The binder covers a mostly helical surface of a phosphopantetheine binding protein from Myceligenerans, where exposed hydrophobic side chains lie among serines and charged residues. The binder is an antibody Fv.

Target sequence, possibly one domain of the protein: MKAEKDERVDPGTMSAAIGETMGEVLGVAALGADEDFFARGGDSLRALEMVSRLGSHPAVPLARSSEAQSRLVESVFVDGTPAGLATVLTEFENH

Starting design: VH: QVQLVESGPGRVKPSQTLSLTCTVSGDSVSKLFVSWNWIRQPAGKELEWIGRIYSSERTDYNPSLKSRVTISVDRSKNEFSLTLNSVTAADTAVYFCGRAHLNIGLDYWGQGTLVTVSS VL: AIQMTQSPSTLSASVGDRVTITCRASQDIYKLLAWYQQKPGKAPKLLIYDASNLQSGVPTRFSGSGSGTEFTLTISSLQPDDFASYYCQQYRSGATFGRGTKVEIK

Structure prediction before any mutation:
Amino acid sequence: MKAEKDERVDPGTMSAAIGETMGEVLGVAALGADEDFFARGGDSLRALEMVSRLGSHPAVPLARSSEAQSRLVESVFVDGTPAGLATVLTEFENH
Amino acid sequence: QVQLVESGPGRVKPSQTLSLTCTVSGDSVSKLFVSWNWIRQPAGKELEWIGRIYSSERTDYNPSLKSRVTISVDRSKNEFSLTLNSVTAADTAVYFCGRAHLNIGLDYWGQGTLVTVSS
Amino acid sequence: AIQMTQSPSTLSASVGDRVTITCRASQDIYKLLAWYQQKPGKAPKLLIYDASNLQSGVPTRFSGSGSGTEFTLTISSLQPDDFASYYCQQYRSGATFGRGTKVEIK
Repeated sequence: MKAEKDERVDPGTMSAAIGETMGEVLGVAALGADEDFFARGGDSLRALEMVSRLGSHPAVPLARSSEAQSRLVESVFVDGTPAGLATVLTEFENH
Repeated sequence: QVQLVESGPGRVKPSQTLSLTCTVSGDSVSKLFVSWNWIRQPAGKELEWIGRIYSSERTDYNPSLKSRVTISVDRSKNEFSLTLNSVTAADTAVYFCGRAHLNIGLDYWGQGTLVTVSS
Repeated sequence: AIQMTQSPSTLSASVGDRVTITCRASQDIYKLLAWYQQKPGKAPKLLIYDASNLQSGVPTRFSGSGSGTEFTLTISSLQPDDFASYYCQQYRSGATFGRGTKVEIK
């Protein structure tokens, strides 16, 4: 089965899904696009859990591969916001 | 389980290149979600992080050493290596290799190898 | 670069004492801090990661706390095996170690 709209991913939709996932892992409301995961009480283990959940999230298909997962975990220490991670995924796919 | 072993010459002359290899067993240098690190400690002094390499071969280096440092990986031998150019007596130290789960603290260390820079 | 200021440099203590070691970061590192123990002639051993999580196999008398810029390692009741040097390390950006605290018998 071919993925529908396979190269076009809406960054706003990804950012919202990432923020929801971050909130779920932290036990709080969804994080806004510029709210940092670690500033909201995240830690390295919860960051790994969050990225793992993104790998199976229907709104974040770009996070599915092991390479994308590794890149996200590297990036979350530097810029752990939903918008930041969405940008990382968009840039990863275009390379 | 996971074991890291440093190897290389114990003495290097000033202005030459220091080269060390870390042999990894019980784990793979190609493993995702880990980084392979070099750290040094001059006698009686603090630990200094040199740099790291990921399975993607991306590297991060200590800014104070960046102009002289290269870290590389040899996947076929399951090793990673340190090259430090233009050494001086200030580079005399015990050199450790280490594994971190991504950037989180170093959970496995080699036993260290002393490198002396002298004529 | 993120600087780590560790204090005290040396601490004299007796078996059974409560020991507290402090690290301060030059900028916010959230909880991205590790503590290590090092004995002479040996590699460091990871004690605590993410400021407060005890590494597997580390005795529960060790604990860590803090976030942001100020962090503390506590040994609740010092044992003979605990006379060693202790280092903090930030991992928000690269890695920077504190200068170390030597815990000596007194």

Binder residues carry H: for the heavy chain or L: for the light chain, and target residues have no prefix. Numbering runs sequentially along each chain. All structures and changes in binding described here are computed, and none is measured.

At the start, the heavy chain lies along the stretch from Ser66 to Phe77 and reaches Ser44 and Leu48. The light chain meets Phe38, Ala39, Ser44 and Phe77. Each step alters the working design, meaning the best one so far.

## Step 1: H:L102A

H:Leu102, in CDR-H3, rests against Leu48, Val73 and Phe77. What happens when it shrinks to alanine?

Prediction: The mutation stabilizes the complex and enters the working design. Alanine keeps only the Val73 contact, but H:Ile104 now reaches Phe77 and H:Phe33 gains a backbone hydrogen bond to Ser70. Less bulk probably lets the neighbors settle closer.

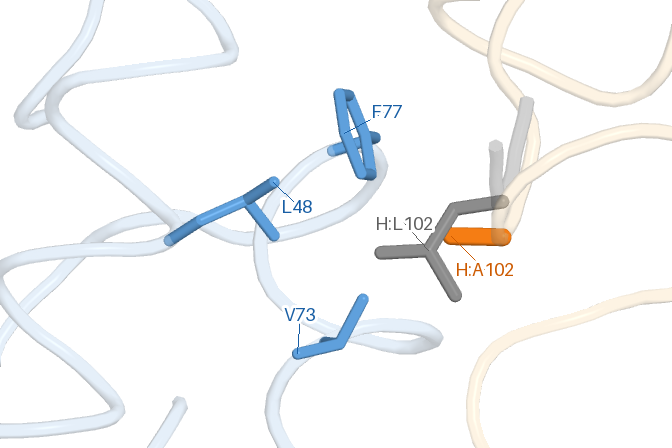
H:L102A near Leu48, Val73 and Phe77, with the old side chain gray, the new one orange and target residues blue. Here and below, any dashes link polar atoms that lie close in one sampled model; the text counts only contacts that most of the models share.

## Step 2: H:I104Y

H:Ile104 sits against Ser44 and Phe77. How does a tyrosine fare there?

Prediction: The complex is greatly destabilized, and isoleucine stays. No reliable binding arrangement emerges, so the cause is uncertain, though the ring may be too large.

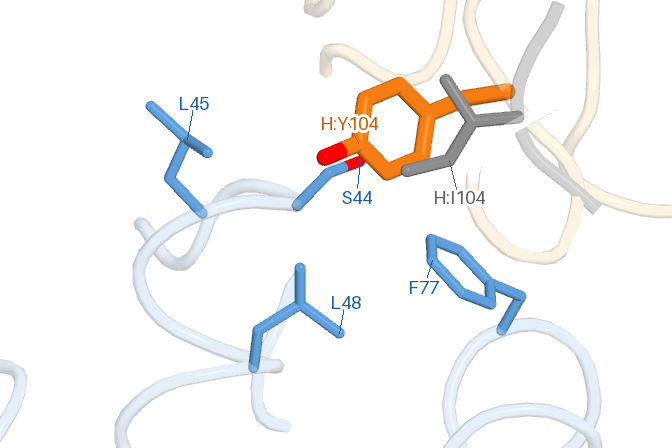
H:I104Y with Ser44, Leu45, Leu48 and Phe77.

## Step 3: H:F33S + H:S56L

In CDR-H1, H:Phe33 covers Gln69, Ser70 and Val73, while H:Ser56 in CDR-H2 only grazes Glu74. What follows from making the first small and polar and the second hydrophobic?

Prediction: The pair is expected to destabilize the complex severely and is dropped. The antibody cannot be placed with confidence. Losing the ring is a plausible cause, but the two effects cannot be separated.

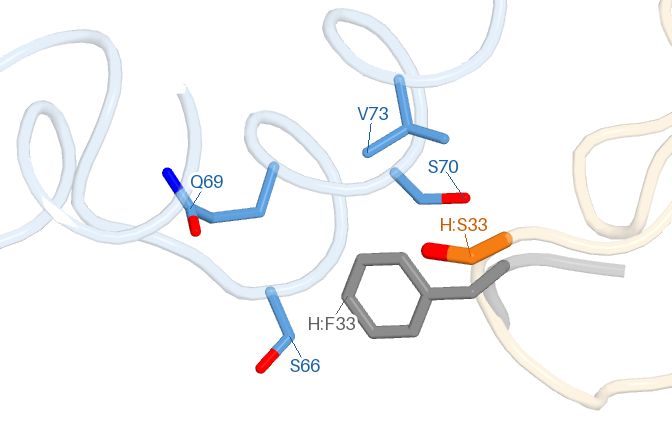
H:F33S, superimposed on the earlier design, with Ser66, Gln69, Ser70 and Val73.

## Step 4: H:H101F

H:His101, in CDR-H3, just brushes Leu48. What does phenylalanine do in its place?

Prediction: It stabilizes the complex and is carried forward. The new ring lies against Leu48, and a nonpolar side chain probably suits that leucine better than polar histidine does.

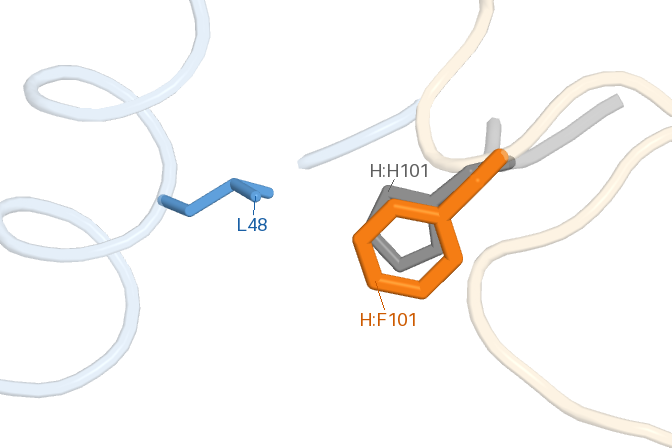
H:H101F beside Leu48.

## Step 5: H:L32N + H:F33G

H:Leu32 touches Ser66 and Ser70, and H:Phe33 spans Gln69, Ser70 and Val73. What if they become asparagine and glycine?

Prediction: A large destabilization results, so both originals remain. The model finds no dependable placement. Removing two adjacent hydrophobic side chains probably leaves CDR-H1 little to hold the helix with.

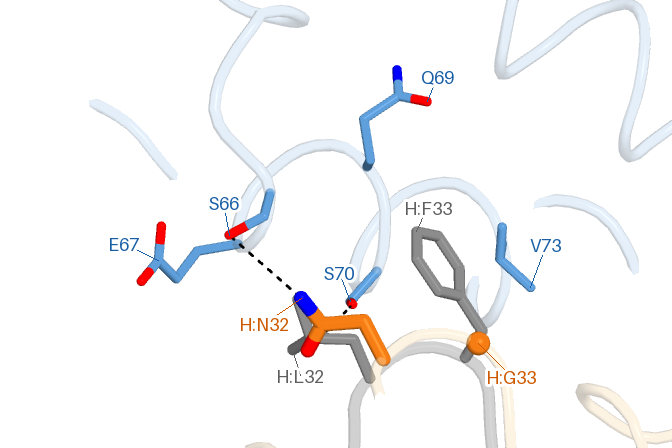
H:L32N + H:F33G with Ser66, Glu67, Gln69, Ser70 and Val73.

## Step 6: H:K31S + L:Y49V

H:Lys31, in CDR-H1, has no lasting contact with the target, and the framework residue L:Tyr49 leans on Leu45. What comes of shortening both?

Prediction: Together they strongly stabilize the complex and join the working design. Neither new residue holds a steady contact, but L:Tyr91 gains a hydrogen bond to Ser44. The light chain may sit more favorably, although the contacts hardly explain so large a gain and neither mutation can be credited alone.

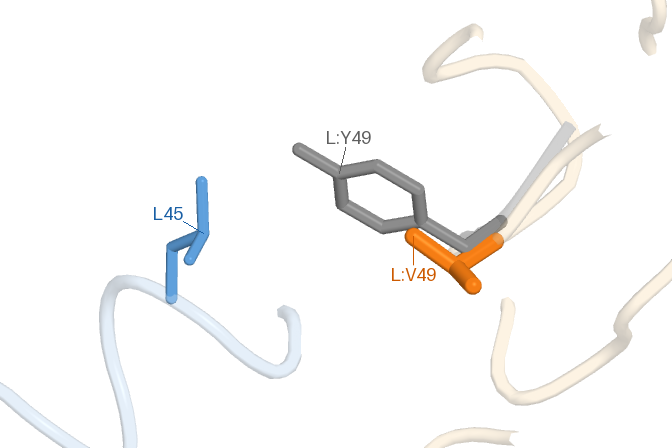
L:Y49V beside Leu45.

## Step 7: L:Y30F + L:Y91V

L:Tyr30, in CDR-L1, contacts Asp36, Phe38 and Ala39. L:Tyr91, in CDR-L3, hydrogen-bonds to Ser44 and meets Phe77. How do two less polar replacements fare?

Prediction: They markedly destabilize the complex and are discarded. L:Phe30 loses Asp36, while L:Val91 loses the hydrogen bond and scarcely reaches Phe77. H:Ile104 also leaves Phe77, so poorer coverage of that ring may contribute.

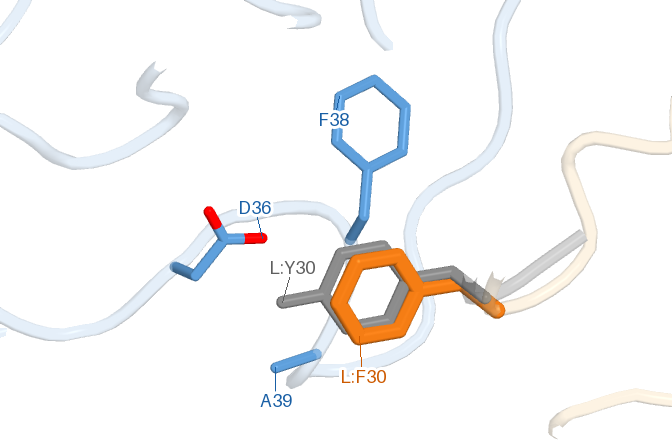
L:Y30F with Asp36, Phe38 and Ala39.

## Step 8: H:F33E

H:Phe33 lies on Gln69, Ser70 and Val73, with a backbone hydrogen bond to Ser70. What does a negative charge do here?

Prediction: Glutamate sharply destabilizes the complex and is not kept. It makes no stable contact, and new hydrogen bonds from H:Leu32 to Ser70 and H:Ser56 to Glu74 do not compensate. A carboxylate is probably a poor cover for nonpolar Val73.

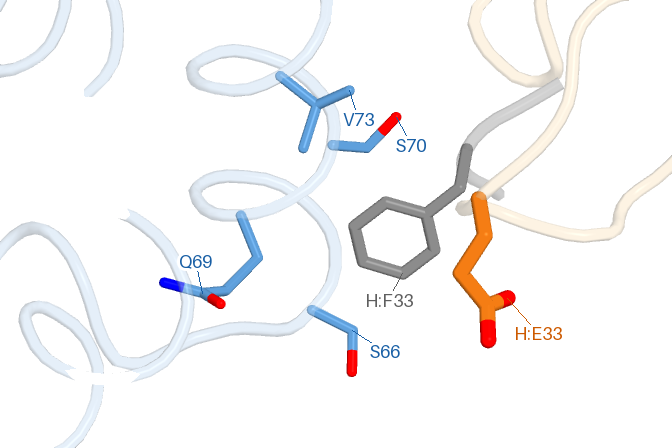
H:F33E with Ser66, Gln69, Ser70 and Val73.

## Step 9: H:A102F

H:Ala102 now only skims Leu48, Val73 and Phe77. What happens with an aromatic ring among these hydrophobic residues?

Prediction: The complex is heavily destabilized, so alanine remains. Phenylalanine contacts Leu48 and Val73, but H:Phe33 loses both Val73 and its hydrogen bond to Ser70. Together with step 1, this suggests that bulk here displaces more useful contacts.

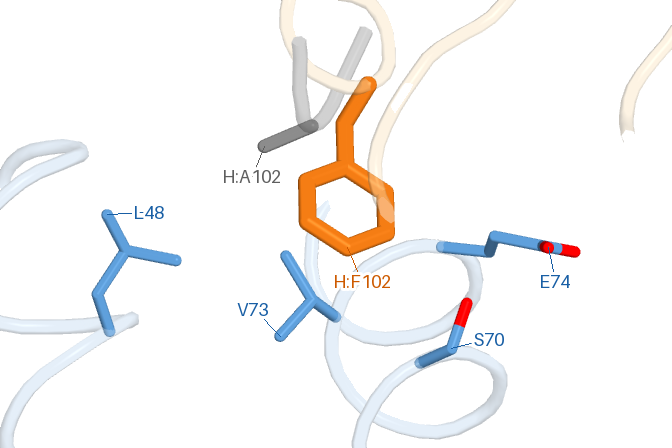
H:A102F with Leu48, Ser70, Val73 and Glu74.

## Step 10: L:Y30K

L:Tyr30 rests on Asp36, Phe38 and Ala39. How does lysine behave near that aspartate?

Prediction: The mutation is computed to destabilize the complex greatly and is set aside. Lysine still touches Phe38 and Ala39, but it loses Asp36 and forms no salt bridge. The L:Tyr91 hydrogen bond to Ser44 also disappears. A flat ring probably fits this patch better than a flexible charged chain.

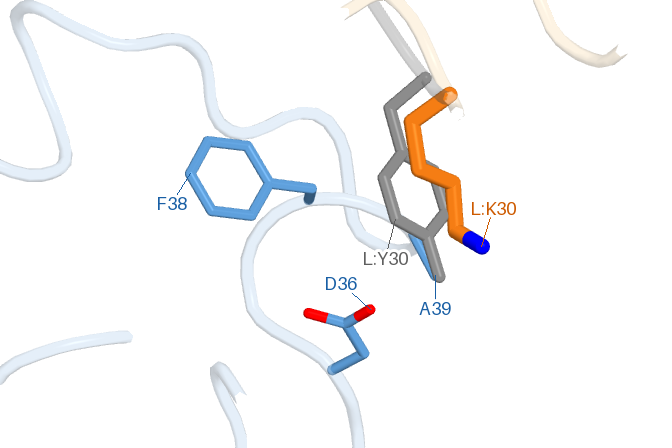
L:Y30K with Asp36, Phe38 and Ala39.

## Step 11: H:Y54F

H:Tyr54, in CDR-H2, lies against Glu74. What is the effect of removing its hydroxyl?

Prediction: This destabilizes the complex, and tyrosine is retained. The ring still meets Glu74, while H:Leu32 loses a contact it has acquired with Glu67. The hydroxyl may suit the charged surroundings, but no lost hydrogen bond explains the result.

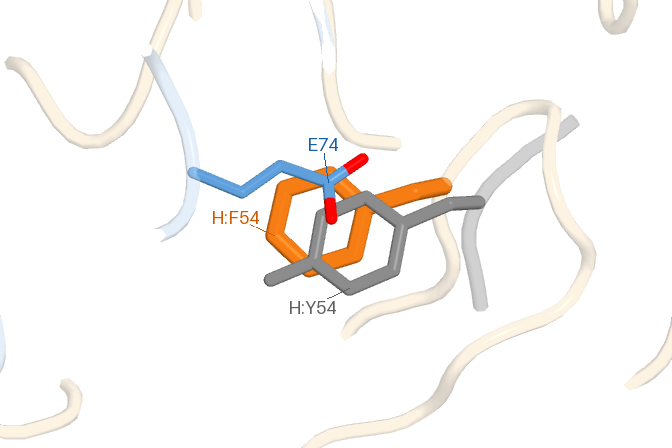
H:Y54F beside Glu74.

## Step 12: H:R58H

H:Arg58, in CDR-H2, forms a salt bridge with Glu74 but also presses against the like-charged Arg71. What does histidine make of this mixed setting?

Prediction: Strong destabilization follows, and arginine stays. Histidine hydrogen-bonds to Glu74 and no longer touches Arg71. The salt bridge appears to be worth more than any relief from repulsion.

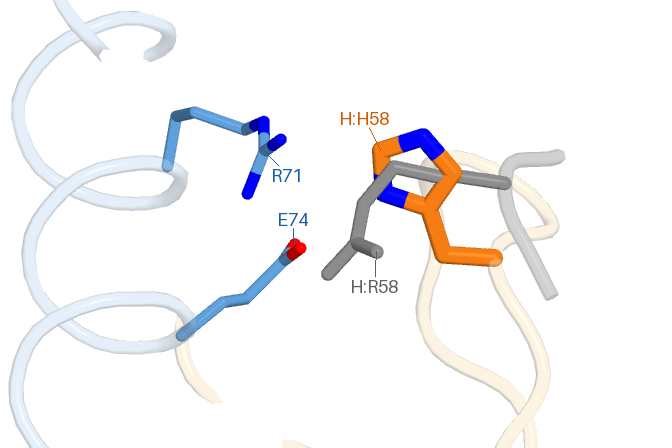
H:R58H with Arg71 and Glu74.

## Step 13: H:F101H + L:R92S

H:Phe101 now touches Leu48 only lightly, and L:Arg92 in CDR-L3 shares a backbone-to-backbone hydrogen bond with Val78. What if histidine returns and the arginine becomes serine?

Prediction: The combination severely destabilizes the complex and is dropped. No trustworthy arrangement is found. Undoing step 4 probably contributes, but the share of L:R92S is unknown.

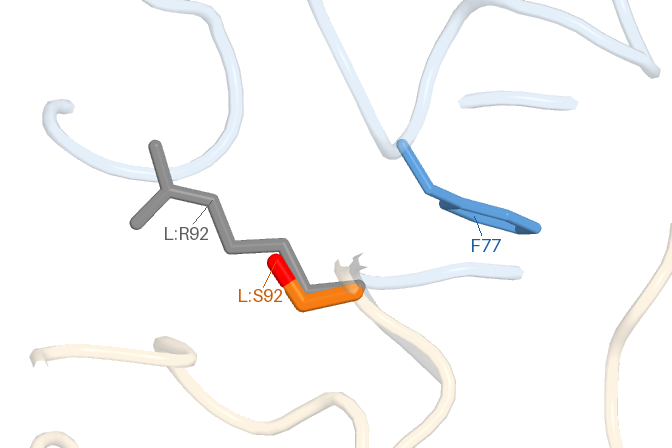
L:R92S, superimposed on the earlier design, near Phe77.

## Step 14: L:L32K

L:Leu32, in CDR-L1, sits against both Phe38 and Phe77. How does lysine fare between them?

Prediction: It destabilizes the complex by a wide margin, so leucine is kept. Lysine touches both rings and adds a hydrogen bond to the Phe77 backbone, while L:Tyr91 loses its bond to Ser44. Partly burying a charge likely costs more than the new bond returns.

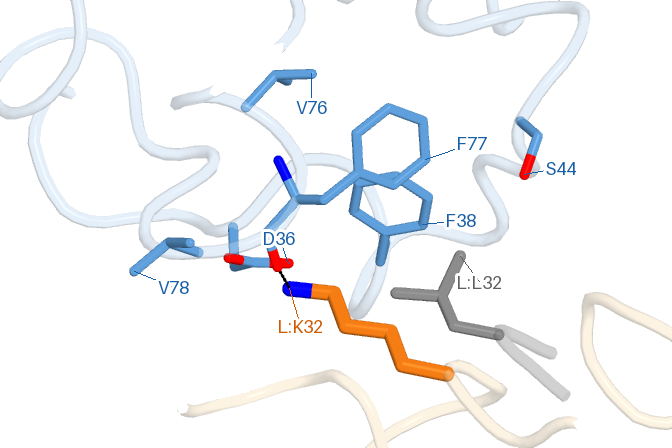
L:L32K with Asp36, Phe38, Ser44, Val76, Phe77 and Val78.

## Step 15: H:F33M + L:Y30F

H:Phe33 covers Gln69, Ser70 and Val73, and L:Tyr30 covers Asp36, Phe38 and Ala39. What happens with methionine and phenylalanine in their places?

Prediction: Stability is essentially unchanged, and the working design stands. Methionine loses Gln69 but keeps Ser70, Val73 and the backbone hydrogen bond, while L:Phe30 keeps all the tyrosine's contacts. Hydrophobic substitutes seem tolerable, which points to L:Y91V as the likelier cause of the loss in step 7.

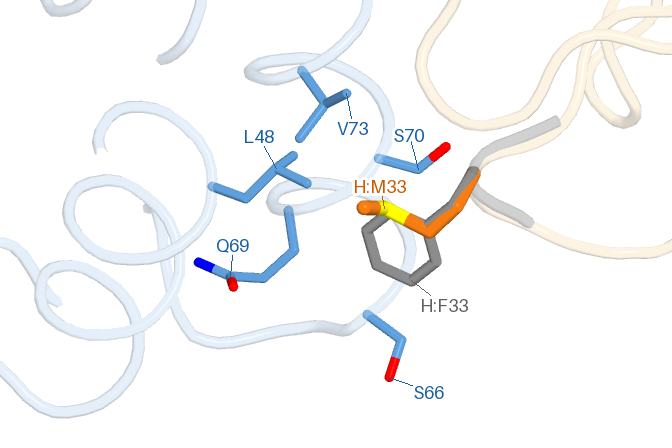
H:F33M with Leu48, Ser66, Gln69, Ser70 and Val73.

## Step 16: H:R58Y

H:Arg58 touches Arg71 and pairs with Glu74. What does an uncharged aromatic residue do there?

Prediction: Tyrosine greatly destabilizes the complex and is rejected. It lies against Glu74 without a salt bridge, and both H:Leu32 and H:Phe33 lose interactions with Ser70. As in step 12, the positive charge seems to matter.

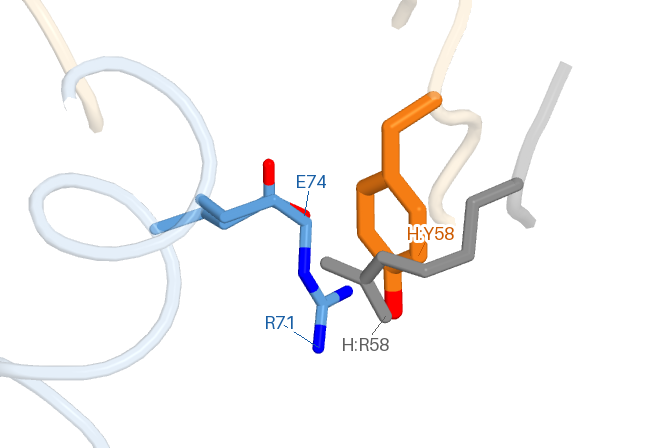
H:R58Y with Arg71 and Glu74.

## Step 17: H:F33Y + L:L32T

H:Phe33 rests on Gln69, Ser70 and Val73, while L:Leu32 bridges Phe38 and Phe77. What follows when each is replaced by a hydroxyl-bearing residue?

Prediction: The complex is strongly destabilized, and neither mutation is kept. H:Tyr33 preserves the phenylalanine's contacts, whereas L:Thr32 loses Phe77. L:Arg92 gains a salt bridge to Asp36 and a hydrogen bond to the Phe77 backbone. The shorter threonine is the likelier cause, though neither mutation is tested alone.

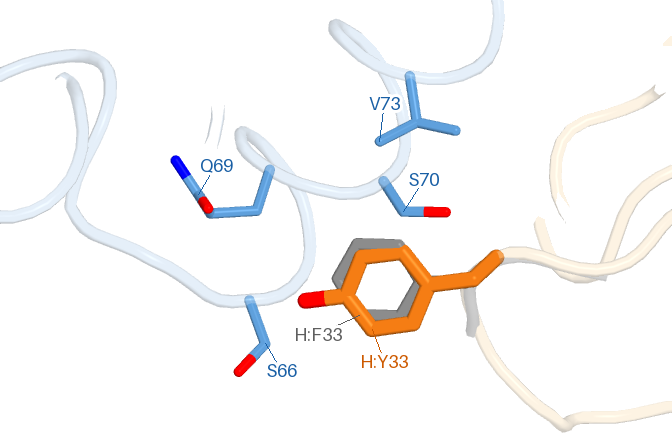
H:F33Y with Ser66, Gln69, Ser70 and Val73.

## Step 18: H:F33K

H:Phe33 still lies across Gln69, Ser70 and Val73. What does a positive charge do in its place?

Prediction: Lysine sharply destabilizes the complex, so phenylalanine stays. The antibody adopts a different orientation, with the lysine against Phe38 and Phe77 and its backbone bonded to that of Phe77. Given step 8, the original site appears to disfavor either charge.

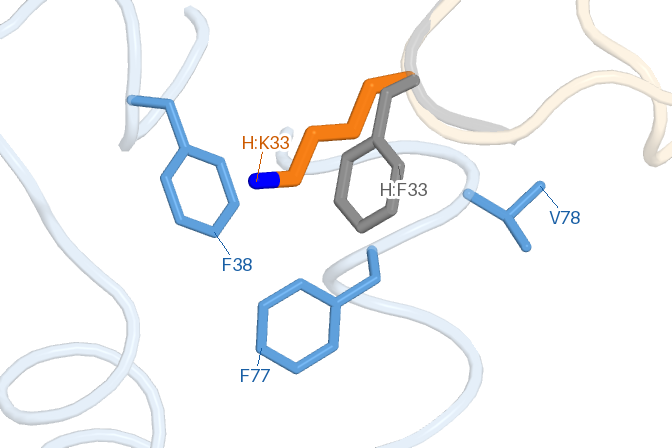
H:F33K, with the two designs superimposed, near Phe38, Phe77 and Val78.

## What the predictions favor

The best design comes from step 6 and carries H:K31S + H:H101F + H:L102A + L:Y49V. It is predicted to form a much more stable complex than the starting design, with a confidently modelled interface.

Final design: VH: QVQLVESGPGRVKPSQTLSLTCTVSGDSVSSLFVSWNWIRQPAGKELEWIGRIYSSERTDYNPSLKSRVTISVDRSKNEFSLTLNSVTAADTAVYFCGRAFANIGLDYWGQGTLVTVSS VL: AIQMTQSPSTLSASVGDRVTITCRASQDIYKLLAWYQQKPGKAPKLLIVDASNLQSGVPTRFSGSGSGTEFTLTISSLQPDDFASYYCQQYRSGATFGRGTKVEIK

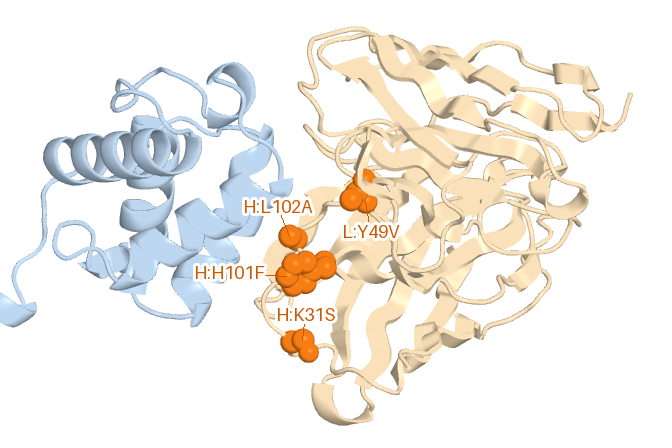
The final complex, with the target pale blue, the binder pale orange and side chains that differ from the start as orange spheres.

The predictions favor uncharged, hydrophobic cover for the target's nonpolar surface. That means phenylalanine, or possibly methionine, at H:33 over Ser70 and Val73, and phenylalanine at H:101 near Leu48. It also means isoleucine at H:104 against Phe77, leucine at L:32 between Phe38 and Phe77, and an aromatic ring at L:30 over Phe38 and Ala39. H:102 does best small, apparently leaving its neighbors room, and the shorter residues at H:31 and L:49 are favored as a pair.

Among the polar contacts, Glu74 is best served by arginine at H:58 with tyrosine at H:54. Ser44 takes hydrogen bonds from L:Tyr91 and from L:Asp50, whose role is untested.

The changes to avoid are large rings at H:102 or H:104, a charge at H:33, lysine at L:30 or L:32, and loss of the Glu74 salt bridge. An added contact or hydrogen bond is not expected to help when it displaces these interactions.